# Reading substitutions in a nanobody against a GNAT family N-acetyltransferase

The target, a GNAT family N-acetyltransferase: MEIRRLPATAAAAERYARALWLPYHRDLAAAVEAHALADRPDEELIAAEAEFRLDLLREDADRRLWVVAVDPEVAPADVDSEALDPESPDPEAPAPVGVPDPDRGLVAFVSTSVDACPEVFDRLDRLVVGDIYVDESYRGTGLADQLLERAAADAREQGCDELRLDVDVDNERATAFYEKRGFEPYRKQLTREVE

The starting nanobody: QVQLQESGGGLVQPGGSLRLSCAASGFKLRGYNMSWVRQAPGEGREWVSYISGNGLFTYYADSVKGRFTIARDNVKNTLYLLMDSLKSDDTAVYYCARSRTESFLGYLLGTLDVWGQGTQVTVSS

A model of the two together, with the target as the first chain:
Amino acid sequence: MEIRRLPATAAAAERYARALWLPYHRDLAAAVEAHALADRPDEELIAAEAEFRLDLLREDADRRLWVVAVDPEVAPADVDSEALDPESPDPEAPAPVGVPDPDRGLVAFVSTSVDACPEVFDRLDRLVVGDIYVDESYRGTGLADQLLERAAADAREQGCDELRLDVDVDNERATAFYEKRGFEPYRKQLTREVE
Amino acid sequence: QVQLQESGGGLVQPGGSLRLSCAASGFKLRGYNMSWVRQAPGEGREWVSYISGNGLFTYYADSVKGRFTIARDNVKNTLYLLMDSLKSDDTAVYYCARSRTESFLGYLLGTLDVWGQGTQVTVSS
């Protein structure tokens, strides 16, 4: 198993869009109506996301995409998410940048970006965790935890002192998952109907 | 400095049309999910419309679906809201806003980190 920072190349962006981005958004569209994908052929969606992702990664080094690749001969139940490639860097060091071995399957990702502190305030920058996706066959194997640890390492590498993410208040499962991992609510948005 | 500036509001009769513009400065629009939000007098803020950074997802509140169109022009670094078939209930201050996250949840009001100052739209008979 390997975790890699996706490089800003057309081939890497296309592989991510096909293997991870499209299945993720298909799952979201099936579960939540508000997340419906445009009604276009898969190849058009893949090409559009790949082009967008490539441009974003080239233009903004603070926006990063971390992908997990696994050996297809290892059954999902046998994945040891705490096992690292023997050549894996120190957790305190930057993860290797590169396209994962093409013989391995891409099964998970996390996106990260820096939320820079405005100059008028005296705080460190914060790392925003965007999407986290784990292929259905690999859920419950600890890959989501490893992705959060990778995001924490990215925060340290980029001089950020905390991770931030958003979760819907009605999503009790995701809320419980993040609370177990040390996340706390820090802001609530309240609404009231008026006559 | 990171800023959003709306324009194109005004007084219009019911059934009329307006095009709102939102000029972004200090950042590239193409990297962000963007929203329009409105606030009627004495009301809370109501999310109106959303467009993803890659342009593949647009979403509208039920109250405006079929009448409003969100669009982005990344070359001009400008977000638009095309409003047709305006009703008195559309009277509000309209804000454009940037999401701090690239997450698909970027349409939630709580994810919006940069706001414009707003432009008044008044629909009156």

The site on the target spans helices bearing Trp21, Glu49, Phe52 and Glu59, strands bearing Arg63 and Val128 to Asp131, and loops around His35 and Asp166. The binder approaches with its three complementarity-determining loops, CDR1, CDR2 and CDR3.

Structures and outcomes alike are computed predictions, with nothing measured in a lab. Numbering is sequential along each chain, not by an antibody scheme. Each round alters the running best, initially the starting nanobody.

## Round 1

The variant with Thr101 to Arg and Ser103 to Arg is predicted to bind far more weakly than the running best. In the starting CDR3, Thr101 only grazes the target, while Ser103 lies against target Gly130 and hydrogen-bonds to target Asp131. The variant cannot be placed reliably, so its contacts are unknown. Two long, charged side chains may overcrowd this spot, and neither is kept.

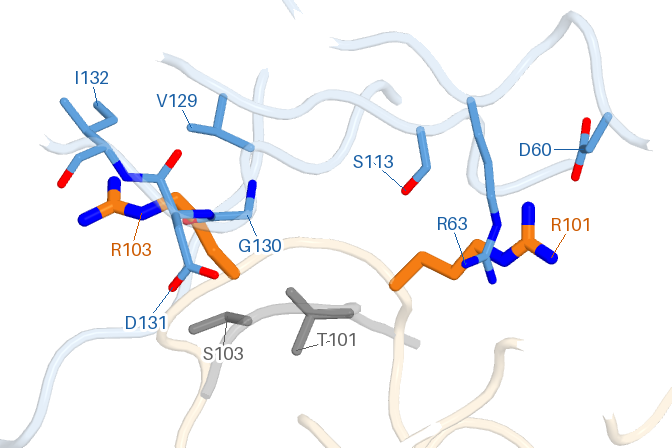
Thr101 to Arg and Ser103 to Arg, laid onto the earlier pose near target Arg63, Gly130 and Asp131, with old side chains gray, new ones orange and target residues blue. Throughout, dashed lines are the polar contacts of just the one model drawn; a bond that most other predictions lack is treated as absent in the text.

## Round 2

For the Phe57 to Ile variant, predicted binding strength grows greatly. This CDR2 phenylalanine touches target Trp21, His25, Ala36 and Leu37, whereas isoleucine settles against target His25 and His35. Binder Leu56 and Gly110 gain backbone hydrogen bonds to target Ala38 and Arg187, respectively, although binder Glu102 loses its salt bridge to target Arg53. The smaller hydrophobic side chain may let CDR2 seat more closely. Ile57 is carried forward.

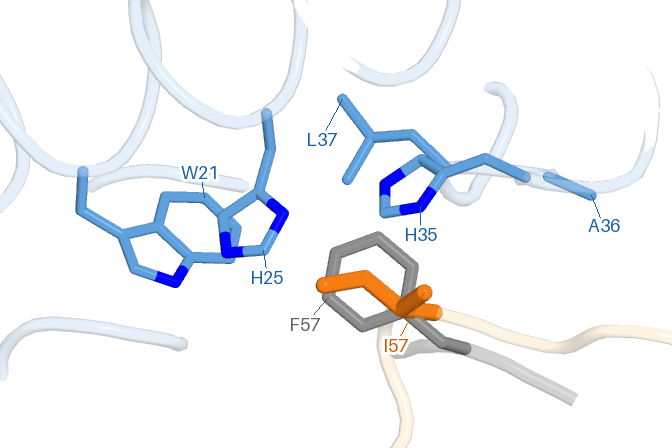
Phe57 to Ile, with target Trp21, His25, His35 and Leu37.

## Round 3

Judged against the running best, Tyr32 to Gln confers sharply diminished predicted binding. Tyr32 in CDR1 only brushes target Arg63, and glutamine finds no lasting contact. The pose shifts, and binder Gly31 loses its backbone hydrogen bond to that arginine. The ring may therefore support the loop's shape, and Tyr32 stays.

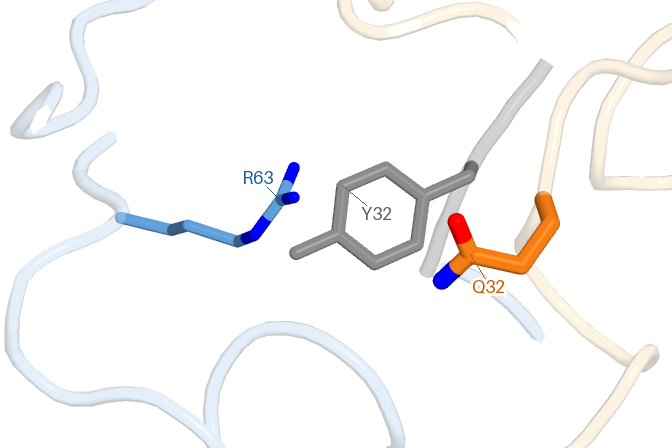
Tyr32 to Gln, beside target Arg63.

## Round 4

The Gly31 to Phe variant is predicted to bind more strongly than the running best. This CDR1 position keeps its backbone hydrogen bond to target Arg63 and now lays a ring across target Asp55, Leu56 and Glu59. Covering that helix surface plausibly outweighs the lost salt bridge between binder Arg30 and target Glu59. Binder Glu102 also regains target Arg53. Phe31 is kept.

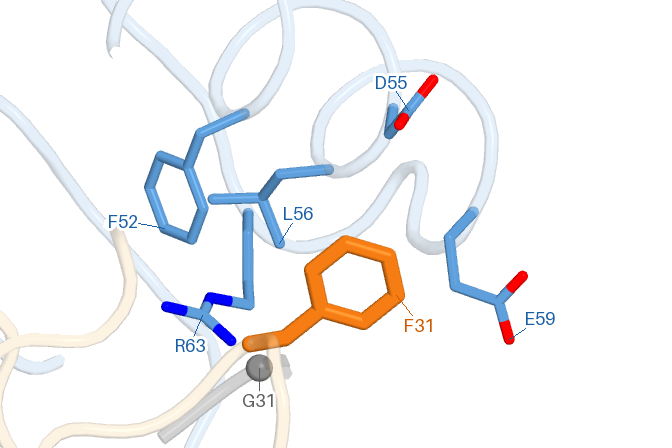
Gly31 to Phe, with target Asp55, Leu56, Glu59 and Arg63.

## Round 5

With Leu56 to Trp and Thr111 to His, modelled binding strength shrinks greatly. In CDR2, tryptophan retains leucine's contacts with target Leu45 and Ala48 but leaves target Trp21 and reaches target Arg40. In CDR3, histidine adds a hydrogen bond to target Asp166, while binder Arg100 loses its salt bridge there. Either bulkier residue could be responsible, and both are dropped.

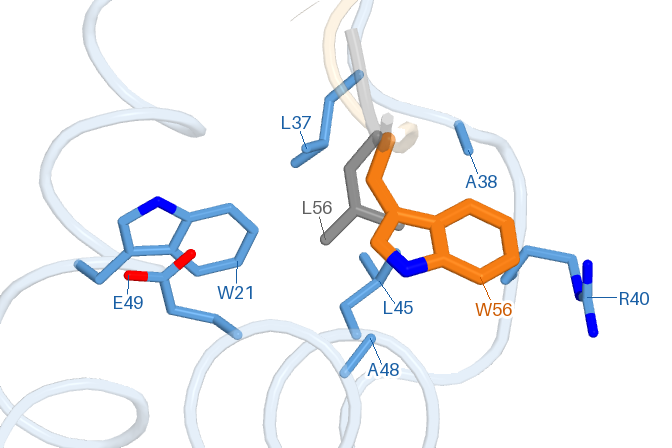
Leu56 to Trp, with target Trp21, Arg40, Leu45 and Ala48.

## Round 6

Against the running best, Tyr59 to Arg with Arg100 to Tyr confers improved predicted binding. Arg100 in CDR3 pairs with target Asp166 but sits near the positive target Arg164 and Arg187. Tyrosine instead rests on target Val128 and Arg164 and hydrogen-bonds to target Arg164 and Asp166, probably easing repulsion. In CDR2, Arg59 keeps contact with target Ala34 but not target Glu33. Both substitutions are carried forward, their separate shares unknown.

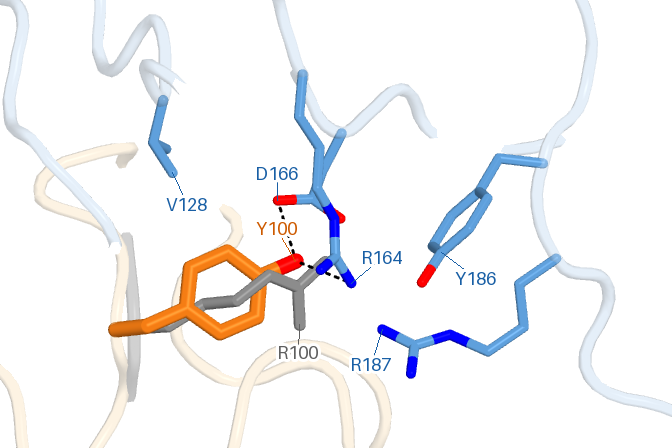
Arg100 to Tyr, with target Val128, Arg164, Asp166 and Arg187.

## Round 7

The variant with Glu102 to Tyr and Leu109 to Gln is expected to bind far more weakly than the running best. Glu102 in CDR3 forms salt bridges with target Arg53 and Arg63. Tyrosine trades these for hydrogen bonds and packing around target Ser111, while Gln109 mostly loses leucine's contact with target Gln189. Either loss may matter, and neither substitution is kept.

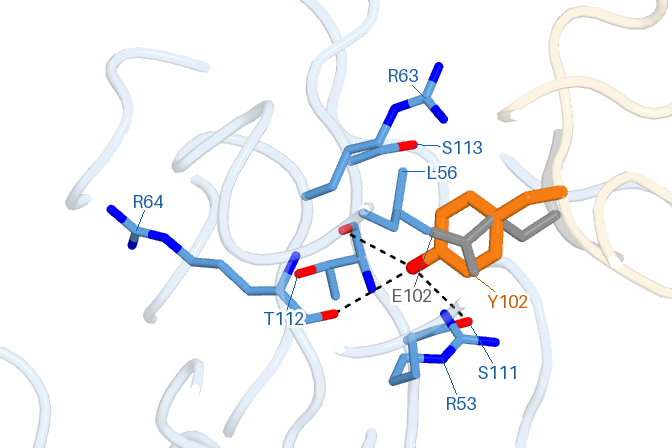
Glu102 to Tyr, with target Arg53, Arg63 and Ser111.

## Round 8

For Glu102 to Leu alone, computed binding strength shrinks. Leucine still leans on target Arg63 but cannot form salt bridges. Because it is roughly glutamate's size, the missing charge is the likely cause. Glu102 stays.

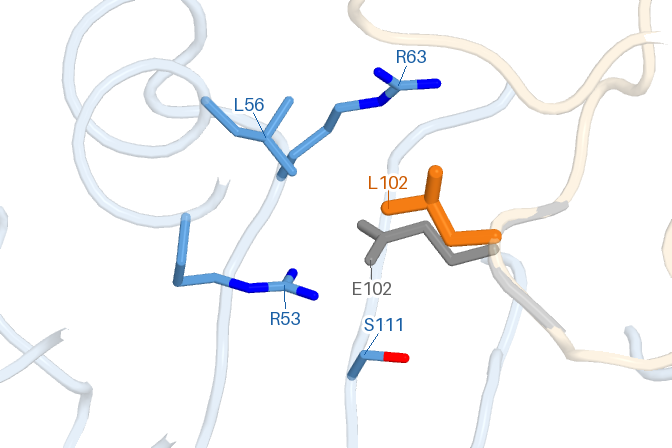
Glu102 to Leu, with target Arg53, Leu56 and Arg63.

## Round 9

Judged against the running best, Glu102 to Asp confers essentially no change in predicted binding. The shorter acid keeps the salt bridge to target Arg63 and loses the one to target Arg53, suggesting that the former matters more. The running best retains glutamate.

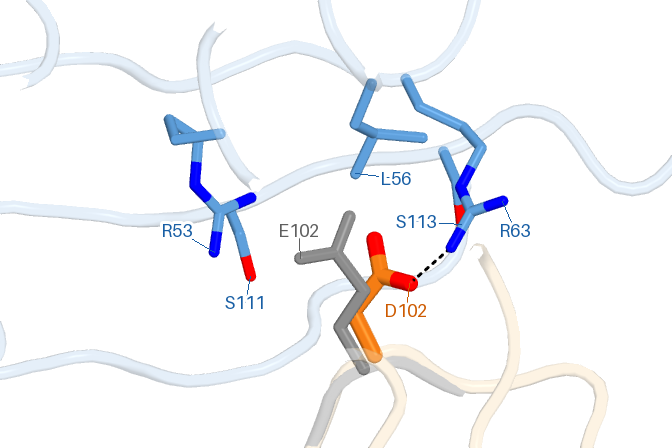
Glu102 to Asp, with target Arg53, Arg63 and Ser111.

## Round 10

The Ser103 to Lys variant is predicted to bind far more weakly than the running best. Lysine still touches target Gly130 and adds a hydrogen bond to the backbone of target Asp166. However, binder Ile57 leaves target His25 and His35, and binder Thr58 loses its backbone bond to target Ala36. Accommodating a long side chain here may unseat CDR2. Ser103 stays.

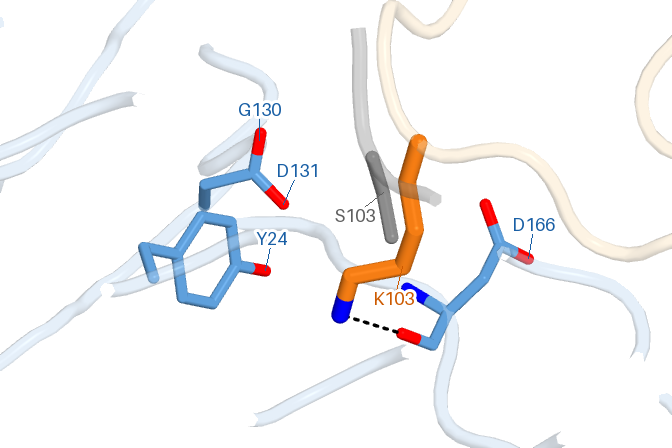
Ser103 to Lys, with target Gly130, Asp131 and Asp166.

## Round 11

For the Asn54 to Glu variant, predicted binding strength falls. Asn54 in CDR2 hydrogen-bonds to target Glu49 and lies against target Phe52. Glutamate adds contact with target Trp21 but replaces the hydrogen bond with a close approach of two acids, which probably repel. It is not kept.

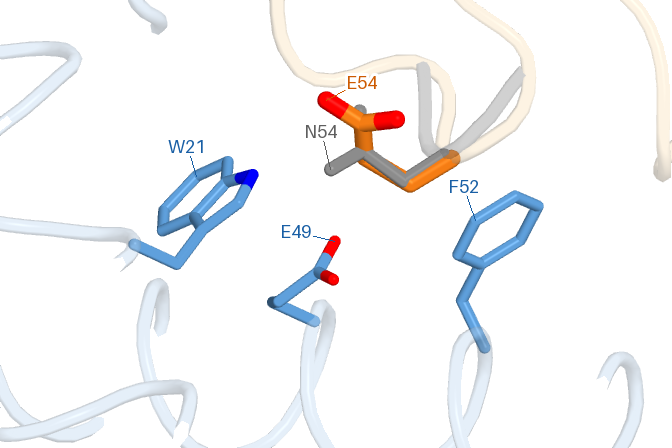
Asn54 to Glu, with target Trp21, Glu49 and Phe52.

## Round 12

Against the running best, Glu102 to Ala with Thr111 to Val confers greatly diminished predicted binding. Alanine forfeits the salt bridges to target Arg53 and Arg63. Valine, with a methyl in place of threonine's hydroxyl, barely reaches target Asp166. Both losses of polarity may contribute, and the pair is dropped.

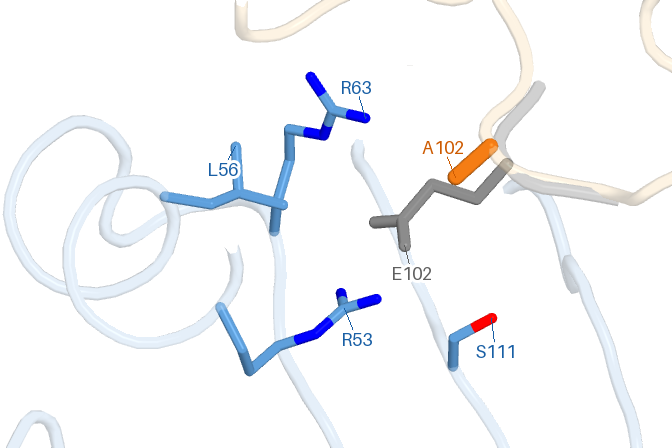
Glu102 to Ala, with target Arg53 and Arg63.

## Round 13

The Asn54 to Lys variant is expected to bind far more weakly than the running best. Lysine might seem a natural partner for target Glu49, yet no reliable pose emerges, so contacts cannot explain the result. With both charges disfavored, asparagine's compact, neutral amide may be what fits. Asn54 stays.

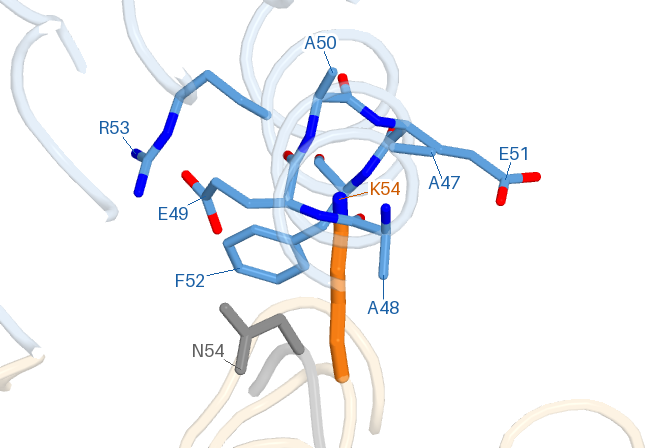
Asn54 to Lys, laid onto the earlier pose near target Glu49, Phe52 and Arg53.

## Round 14

With Arg59 to Tyr and Ser103 to Asn, modelled binding strength declines. Tyrosine regains target Glu33 alongside target Ala34, and asparagine adds a hydrogen bond to the backbone of target Gly130, which serine only touches. These apparent gains do not explain the decline. Neither substitution is kept.

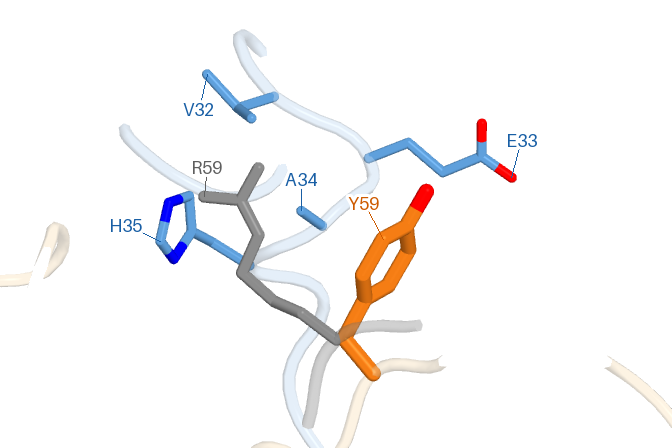
Arg59 to Tyr, with target Glu33, Ala34 and His35.

## Round 15

Judged against the running best, Tyr107 to Phe with Thr111 to Ile confers much weaker predicted binding. In CDR3, position 107 loses its faint contact with target Asp168. Isoleucine still meets target Asp166, though binder Leu105 no longer does. Removing hydroxyls beside an acidic loop may be costly, but these modest contact changes hardly account for so large a drop. Both are rejected.

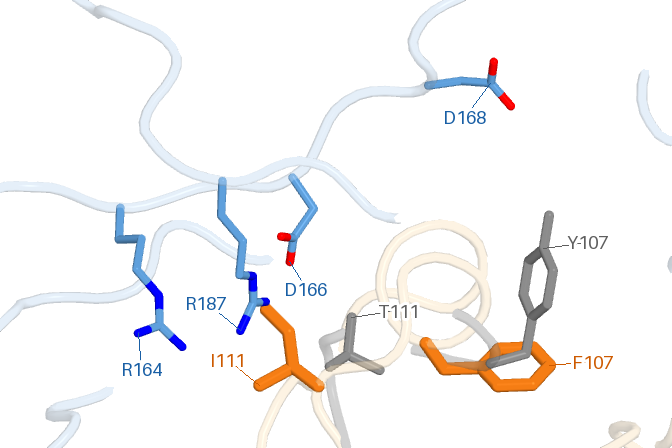
Tyr107 to Phe and Thr111 to Ile, with target Asp166, Asp168 and Arg187.

## Round 16

The variant with Thr58 to Ser and Tyr100 to Phe is predicted to bind more weakly than the running best. Serine preserves CDR2's backbone bond to target Ala36. Phenylalanine retains the ring's packing but loses the hydrogen bonds to target Arg164 and Asp166. The missing hydroxyl is a plausible cause, though it is not tested alone. Neither substitution is kept.

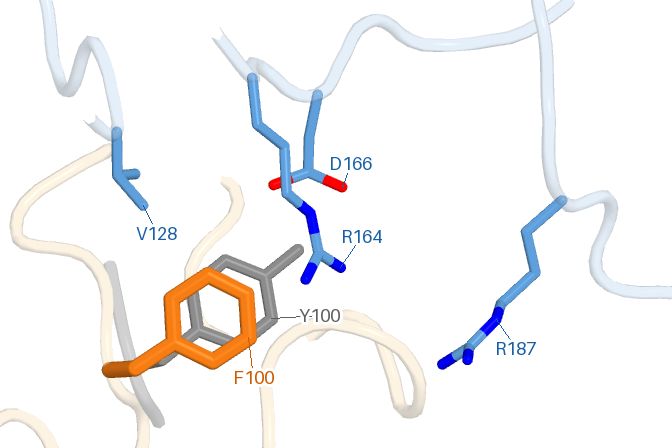
Tyr100 to Phe, with target Val128, Arg164 and Asp166.

## The overall best design

The design from round 6 carries Gly31 to Phe, Phe57 to Ile, Tyr59 to Arg and Arg100 to Tyr, and is predicted to bind far better than the start.

Its sequence: QVQLQESGGGLVQPGGSLRLSCAASGFKLRFYNMSWVRQAPGEGREWVSYISGNGLITRYADSVKGRFTIARDNVKNTLYLLMDSLKSDDTAVYYCARSYTESFLGYLLGTLDVWGQGTQVTVSS

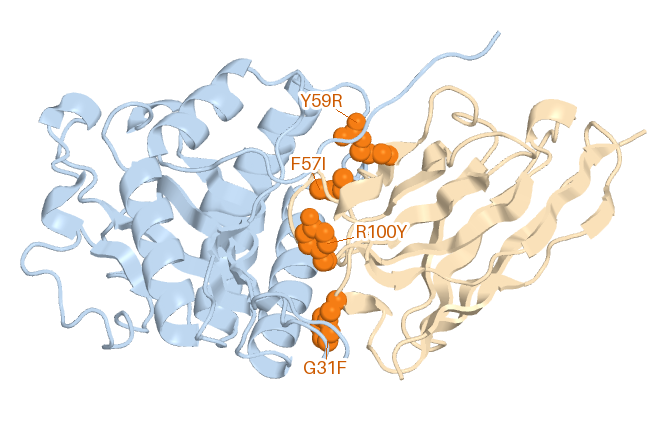
The whole final complex, with the target pale blue, the binder pale orange and side chains that differ from the start as orange spheres.

## What this target wants from a binder

In CDR1, the predictions favor an aromatic ring at 31 over the target helix around Leu56, with Tyr32 retained despite its scant contact.

In CDR2, they favor neutral Asn54 facing target Glu49 and medium-sized hydrophobic residues at 56 and 57, with backbone hydrogen bonds to target Ala36 and Ala38. Arg59 belongs to the best design, but its own contribution is unresolved.

In CDR3, they favor tyrosine at 100 amid the target's mixed charges, an acid at 102 for target Arg63, and small Ser103 against target Gly130. Threonine appears preferable at 111, although its replacements all come paired with other substitutions.

The predictions argue against a charge at 54, a neutral residue at 102 and long basic side chains at 103. More tentatively, they disfavor extra bulk at 56 and removing hydroxyls near target Asp166.